Editing a nanobody against a putative Se/S carrier protein-like domain

The starting design is a 119-residue nanobody that the model cannot place on its target with any confidence. The target is a putative Se/S carrier protein-like domain-containing protein from the Cyanobacteriota/Melainabacteria group, possibly just one domain of it. Every structure and binding effect described here is a computed prediction, not a laboratory measurement.

Target: MGESVLHKDNNTVQMRTILTFPTLHQVLAAEKALRNNEPTKTAARPTPTPPGLGSAICGMSLELLEKENLPKVLECLAKSSLNPAGVHEV

Starting design: QVQLVESGGGLVQAGGTLKLSCAASGSSISNYTMAWYRQAPGKQRELVASIFNDGSTYYADSVKGRFTISKDNAENTLYLRMNSLKPEDTAVYYCKAIDVGTPGGPLYWGQGTQVTVSS

Modelled complex:
Amino acid sequence: MGESVLHKDNNTVQMRTILTFPTLHQVLAAEKALRNNEPTKTAARPTPTPPGLGSAICGMSLELLEKENLPKVLECLAKSSLNPAGVHEV
Amino acid sequence: QVQLVESGGGLVQAGGTLKLSCAASGSSISNYTMAWYRQAPGKQRELVASIFNDGSTYYADSVKGRFTISKDNAENTLYLRMNSLKPEDTAVYYCKAIDVGTPGGPLYWGQGTQVTVSS
């Protein structure tokens, strides 16, 4: 049985889940909407946008602390018309 | 203002394939995040798949590897190709459009199309 993260059976190999937005205003509005929604209250944090995730997006993004929360996060943001420009695993 | 009309649902045997379409009118969907949701009887609506403005995608774990979301900007249509269908995929499927450039703007929903997968 291999010991590397590539051989773990329970998917404990963690990619970062990054939500990109066109503007800083949208990043901050999305972060606030998630904090104000109980199921997503602690789901995401602001982070500098990793390189290579596109053009015409803000240099700040939101990172999910647990990828399992992505459905709740997307639903919360969709209710407020704050959907990200993209969602990436890095 | 965007109007969305789903089609392509129906009755299919388990293991079968369907392709859902969501025709949009009123505005181009090229700048929209588009999504498919589904709602089985007695259950809450759930997100199935999204295609974001930059072309990145999301799939619920229950459909990953079996379903493919795509959009055709020239035909102004969103698609969901559903392979290896299971009885638990039975639901009304809805498409949704959200303009990424308009924070707090209106949400657009289709009327839904029924998918029934028999065992």
């Amino acid at each position: 049985m291999g010991e590397s993260v590539l051989h773990k059976d329970n998917n404990t190999v963690q990619m970062r889940t990054i939500l990109t937005f066109p503007t800083l205003h949208q990043v901050l509005a999305a972060e606030k909407a998630l904090r104000n929604n109980e199921p997503t209250k602690t789901a995401a944090r602001p982070t500098p946008t990793p390189p290579g995730l596109g053009s015409a997006i803000c240099g700040m993004s939101l990172e999910l602390l647990e990828k399992e929360n992505l459905p709740k996060v997307l639903e919360c943001l969709a209710k407020s018309s704050l959907n990200p420009a993209g969602v990436h695993e890095v | 203002q965007v109007q969305l009309v789903e089609s392509g649902g129906g009755l299919v045997q388990a293991g079968g394939t369907l392709k859902l379409s969501c025709a949009a009118s009123g505005s181009s969907i090229s700048n929209y995040t588009m999504a498919w949701y589904r709602q089985a009887p007695g259950k809450q609506r759930e997100l199935v798949a999204s295609i974001f403005n930059d072309g990145s995608t999301y799939y619920a774990d229950s459909v990953k590897g079996r379903f493919t979301i795509s959009k055709d900007n020239a035909e102004n249509t969103l698609y969901l190709r559903m392979n290896s269908l299971k009885p638990e995929d039975t639901a009304v499927y809805y498409c949704k459009a959200i303009d990424v450039g308009t924070p707090g703007g209106p949400l657009y929903w289709g009327q839904g199309t029924q998918v029934t997968v028999s065992s």

Numbering runs sequentially along each chain, not by an antibody scheme. Each candidate is built from and compared with the reference, the best design so far. Edited residues always belong to the nanobody.

Candidate 1. The edit is Tyr58 to Leu in CDR2, where the tyrosine has no reliable contacts because the starting pose is uncertain. The candidate ranks lower and is dropped. Its pose is also uncertain, so contacts cannot explain the cost of replacing the ring.

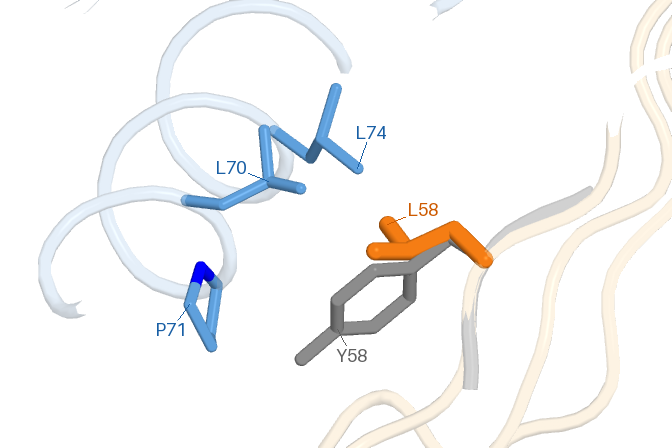
Tyr58 to Leu with target Leu70, Pro71 and Leu74, showing the old side chain in gray, the new in orange and target residues in blue. In every panel, a dashed line is a polar contact in that particular model; the discussion ignores those that don't recur across predictions.

Candidate 2. Ser56 to Arg puts a long, positive side chain at another CDR2 position with no known partners. It ranks worse. The nanobody still finds no settled position, leaving the cause open.

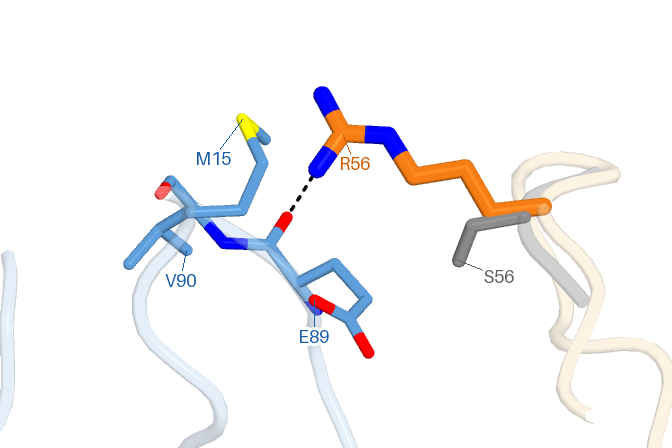
Ser56 to Arg with target Met15, Glu89 and Val90, the old binder overlaid on the new pose.

Candidate 3. Ser56 to Leu tries a branched, hydrophobic side chain in place of the same serine. This edit is predicted to impair binding, and no dependable pose emerges to show why.

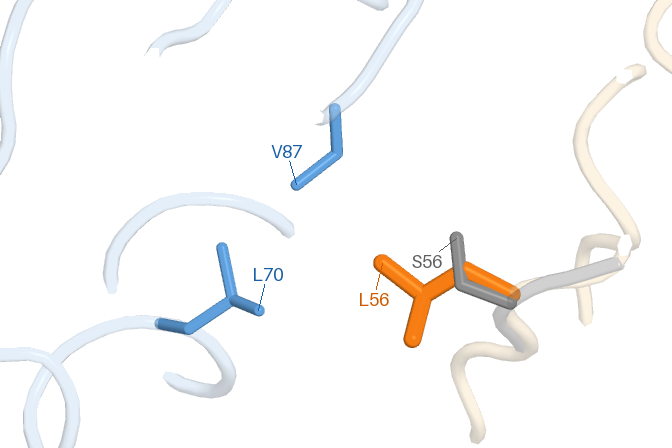
Ser56 to Leu with target Leu70 and Val87, the old binder overlaid on the new pose.

Candidate 4. Ser56 to Met offers a more flexible hydrophobic side chain there. It ranks lower, again without a clear placement, and the starting design remains the reference. Arg, Leu and Met are all larger than serine, which suggests a preference for something small.

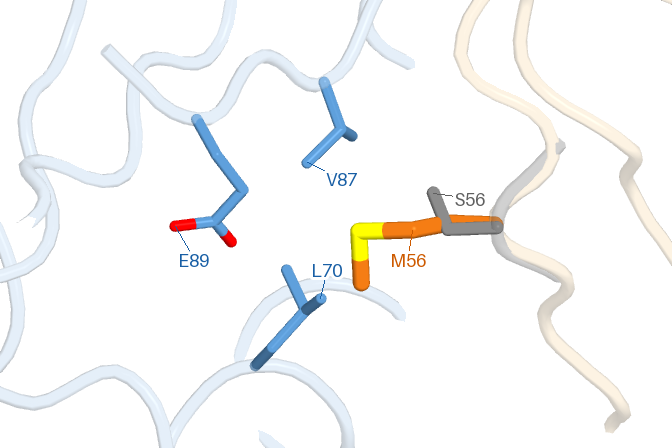
Ser56 to Met with target Leu70, Val87 and Glu89, the old binder overlaid on the new pose.

Candidate 5. Ile98 to Thr alters a CDR3 residue whose contacts are likewise undefined. The candidate ranks far better and becomes the reference. The nanobody now has a definite pose, with Thr98 resting against Asn83, in a target loop, and hydrogen-bonding to it. Threonine keeps isoleucine's branched shape but is smaller and carries a hydroxyl, which probably suits this polar neighbor.

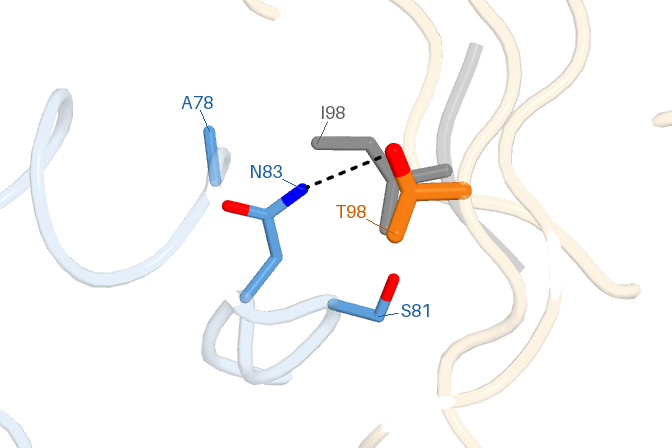
Ile98 to Thr with target Ala78, Ser81 and Asn83.

Candidate 6. Phe52 to Glu replaces a CDR2 ring that lies against target Leu74, Pro84, Gly86 and Val87. It ranks far worse, and the pose becomes uncertain. That patch between helix and strand is largely nonpolar, and a carboxylate is unlikely to cover it as the ring does.

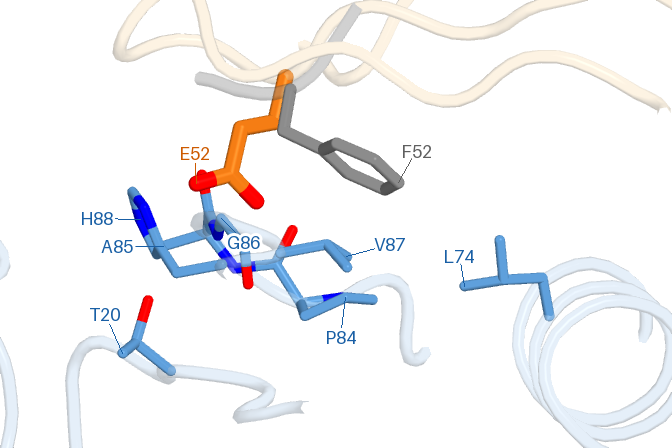
Phe52 to Glu, overlaid on the reference pose, with target Thr20, Leu74 and Pro84 through His88.

Candidate 7. Tyr58 to Phe removes the hydroxyl from a ring that now leans on Leu70 and Leu74 of a target helix. The ranking is essentially unchanged, so tyrosine stays. Phe58 keeps both contacts and adds target Pro71, suggesting that the ring matters more than its hydroxyl.

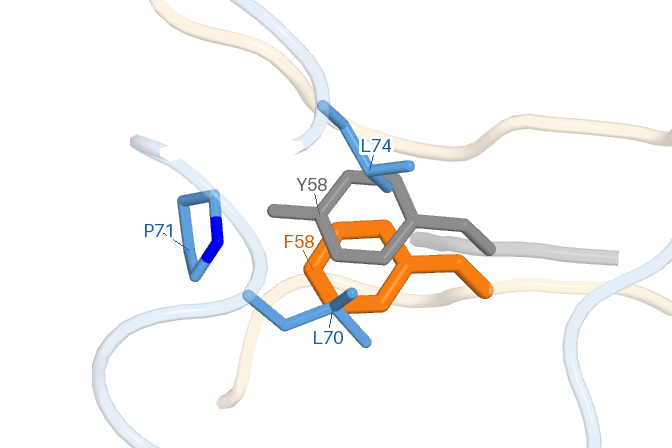
Tyr58 to Phe with target Leu70, Pro71 and Leu74.

Candidate 8. Leu107 to His changes a CDR3 residue that only grazes target Ala78 and Lys79. This edit is predicted to improve binding and is carried forward. His107 sits against Lys79 and hydrogen-bonds to Ser81 and the backbone of Ala78. Helix ends often expose backbone carbonyls, so a polar ring plausibly uses this spot better than leucine can.

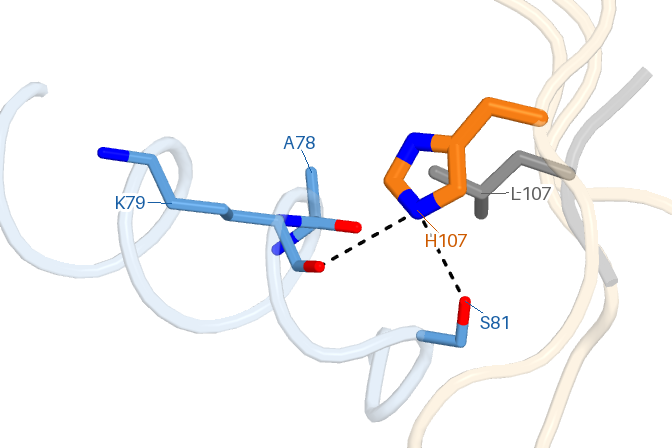
Leu107 to His with target Ala78, Lys79 and Ser81.

Candidate 9. Tyr32 to Lys is in CDR1, where the tyrosine has no lasting contact with the target. The candidate ranks higher and becomes the reference. Lys32 has no lasting contact either. Elsewhere, binder Thr98 stops resting on target Ser81 and regains its hydrogen bond to Asn83, which had lapsed in the previous reference. The benefit may be indirect, and the contacts do not establish its cause.

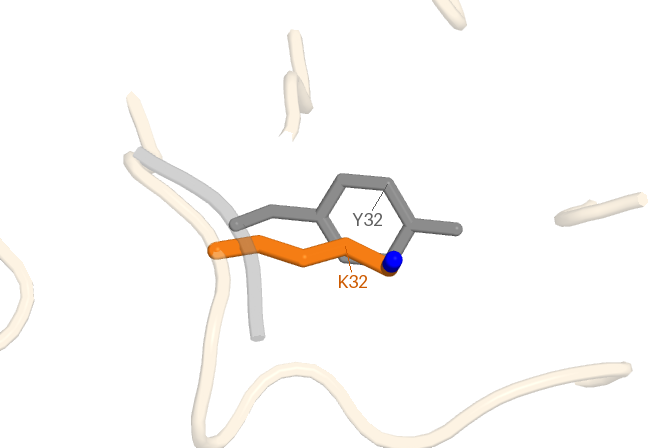
Tyr32 to Lys, with no target residue near enough to draw.

Candidate 10. Asp99 to Thr removes a CDR3 charge that brushes target Ser81 and Asn83. It ranks about level with the reference and is not kept. Thr99 brushes only Ser81, while binder Gly104 gains a backbone-to-backbone hydrogen bond with target Ser80. An extra bond need not raise the ranking.

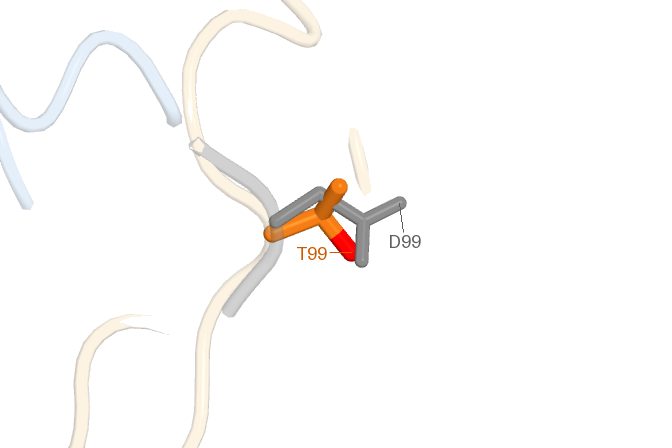
Asp99 to Thr, with no target residue near enough to draw.

Candidate 11. Tyr58 to Arg exchanges the ring on target Leu70 and Leu74 for a charged side chain. The result ranks far lower, with no trustworthy pose. Since Phe is tolerated and Leu ranked lower in the starting design, this hydrophobic helix face seems to want an aromatic ring.

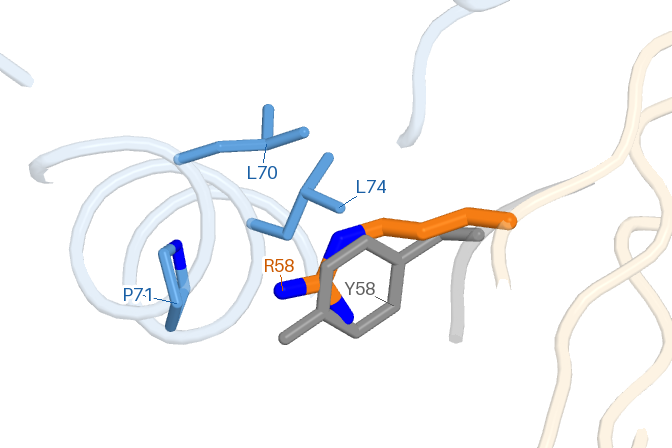
Tyr58 to Arg with target Leu70, Pro71 and Leu74.

Candidate 12. Gly104 to Lys adds a side chain where CDR3 passes lightly over target Ser80 and Ser81. The edit is predicted to impair binding. Lys104 makes the same faint contacts, so they do not explain the loss; the loop may rely on glycine's backbone freedom.

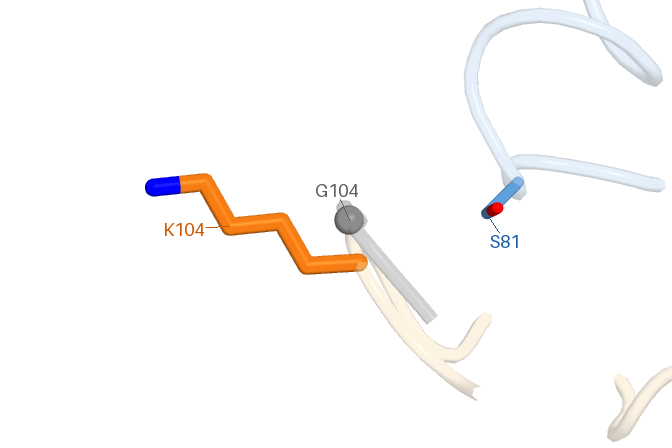
Gly104 to Lys with target Ser81.

Candidate 13. Asp54 to Trp replaces a CDR2 residue that hydrogen-bonds to target His88 and pairs its backbone with that of Ala85. It ranks far worse, and the model can no longer place the nanobody reliably. The bulky indole probably forfeits the His88 bond and disturbs the pairing along the target strand.

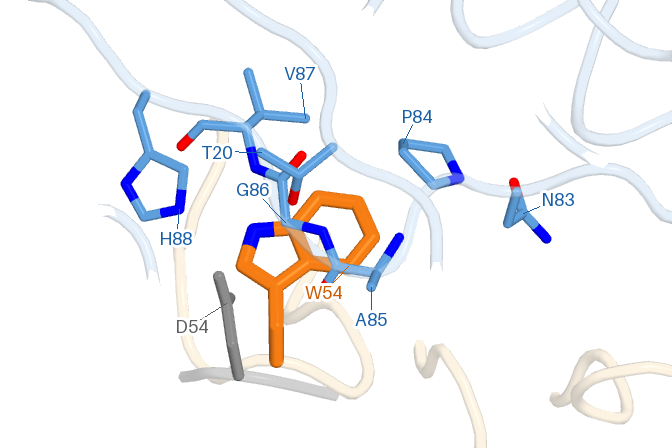
Asp54 to Trp, overlaid on the reference pose, with target Thr20 and Asn83 through His88.

Candidate 14. Gly104 to Asp brings a negative charge to the glycine that skims target Ser80 and Ser81. It ranks lower, with those light contacts unchanged. Both charges fare worse than glycine, which is consistent with a need for flexibility, though neutral replacements are untested.

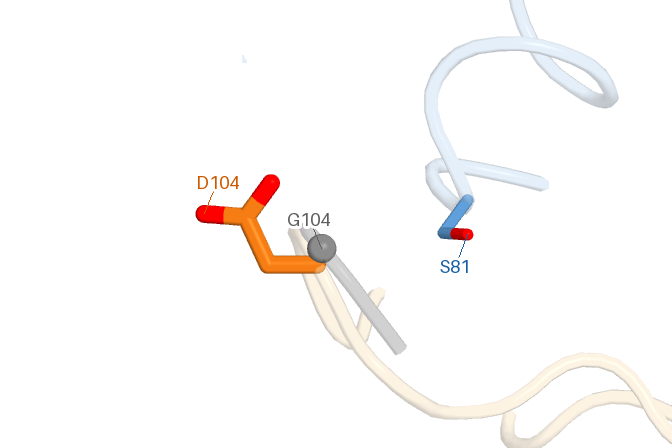
Gly104 to Asp with target Ser81.

Candidate 15. Thr98 to His enlarges the CDR3 residue that hydrogen-bonds to target Asn83. The candidate ranks worse. Yet His98 bonds to both Asn83 and Ser81 and lies against Ser81, and binder His107 now rests on Ala78 too. Contacts alone do not account for this result. With Ile and His both below Thr, the position likely needs smallness as well as polarity.

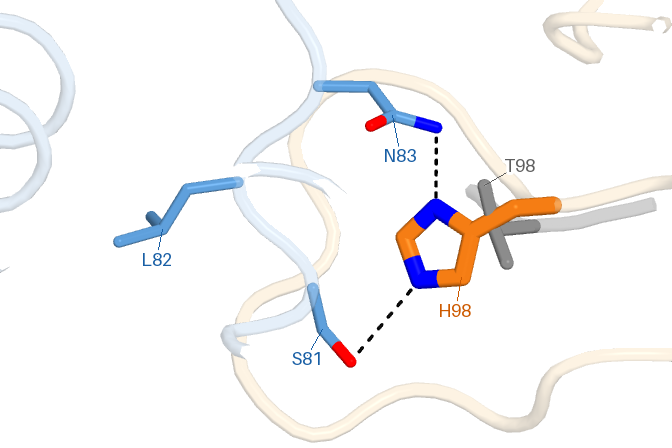
Thr98 to His with target Ser81, Leu82 and Asn83.

Candidate 16. Phe52 to Ser puts a small, neutral side chain in place of the ring covering target Leu74, Pro84, Gly86 and Val87. It ranks far lower and loses its defined pose. Ser and Glu fare alike, pointing to the missing nonpolar bulk as the shared cause.

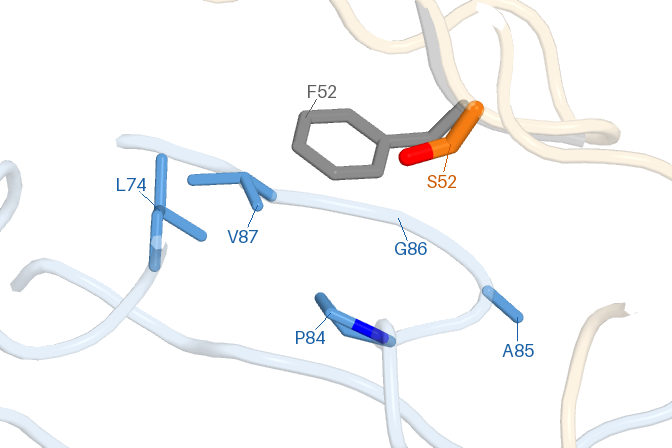
Phe52 to Ser, overlaid on the reference pose, with target Leu74 and Pro84 through Val87.

Candidate 17. Gly105 to Ser changes a CDR3 residue whose backbone hydrogen-bonds to target Ser81. The ranking hardly moves, and glycine is retained. Ser105 makes the same bond, which needs no side chain and probably explains the tolerance.

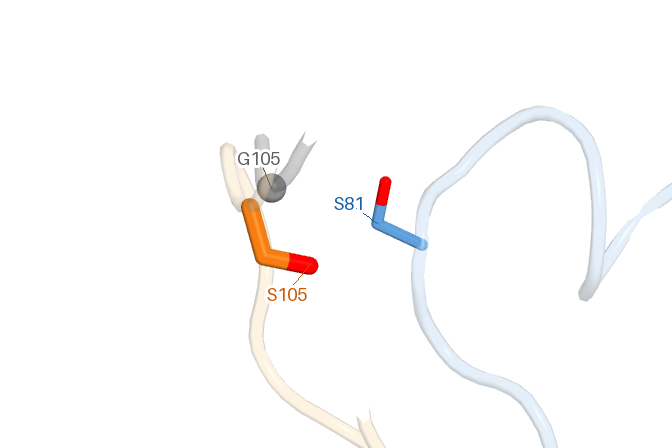
Gly105 to Ser with target Ser81.

The best design overall is candidate 9, carrying Ile98 to Thr, Leu107 to His and Tyr32 to Lys. It ranks far better than the start, and its predicted interface is confident.

Final design: QVQLVESGGGLVQAGGTLKLSCAASGSSISNKTMAWYRQAPGKQRELVASIFNDGSTYYADSVKGRFTISKDNAENTLYLRMNSLKPEDTAVYYCKATDVGTPGGPHYWGQGTQVTVSS

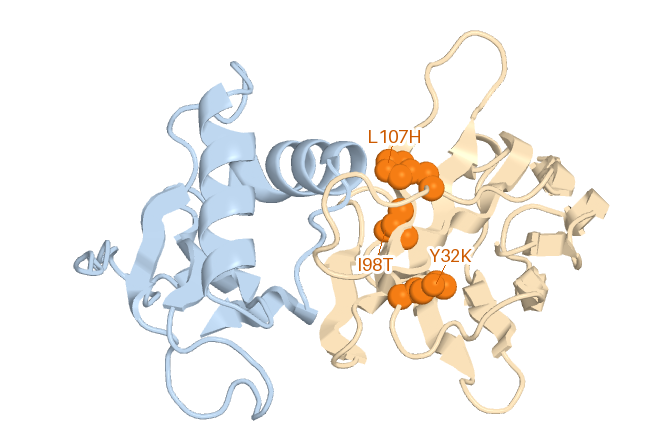
The whole final complex, with the target in pale blue, the binder in pale orange and side chains that differ from the start as orange spheres.

For this target, the predictions favor aromatic cover on its nonpolar surface: binder Phe52 over Leu74, Pro84, Gly86 and Val87, and Tyr or Phe at binder position 58 over Leu70 and Leu74. Framework Leu47 also meets target Leu74. Along the target strand, they favor keeping the small polar residues of CDR2. Binder Asn53 and Asp54 pair with the backbone of Ala85, Asp54 bonds to His88, and Ser56 bonds to the backbone of Val87.

At the target's helix end and following loop, the predictions favor hydrogen bonding from CDR3: a compact Thr98 for Asn83, and His107 for Ala78 and Ser81. The backbones of binder Gly101, Thr102 and Gly105 add bonds to target Gln26, Ser81 and Asn83, while Val100 and Pro103 cover target Pro22, Ala85 and Leu82. Lys is favored over Tyr at binder position 32, for unclear reasons.

On the binder, the predictions argue against losing the ring at 52 or 58, adding bulk at 54, 56 or 98, and replacing Gly104 with a charged residue. They give no reason to accept an edit simply because it adds contacts.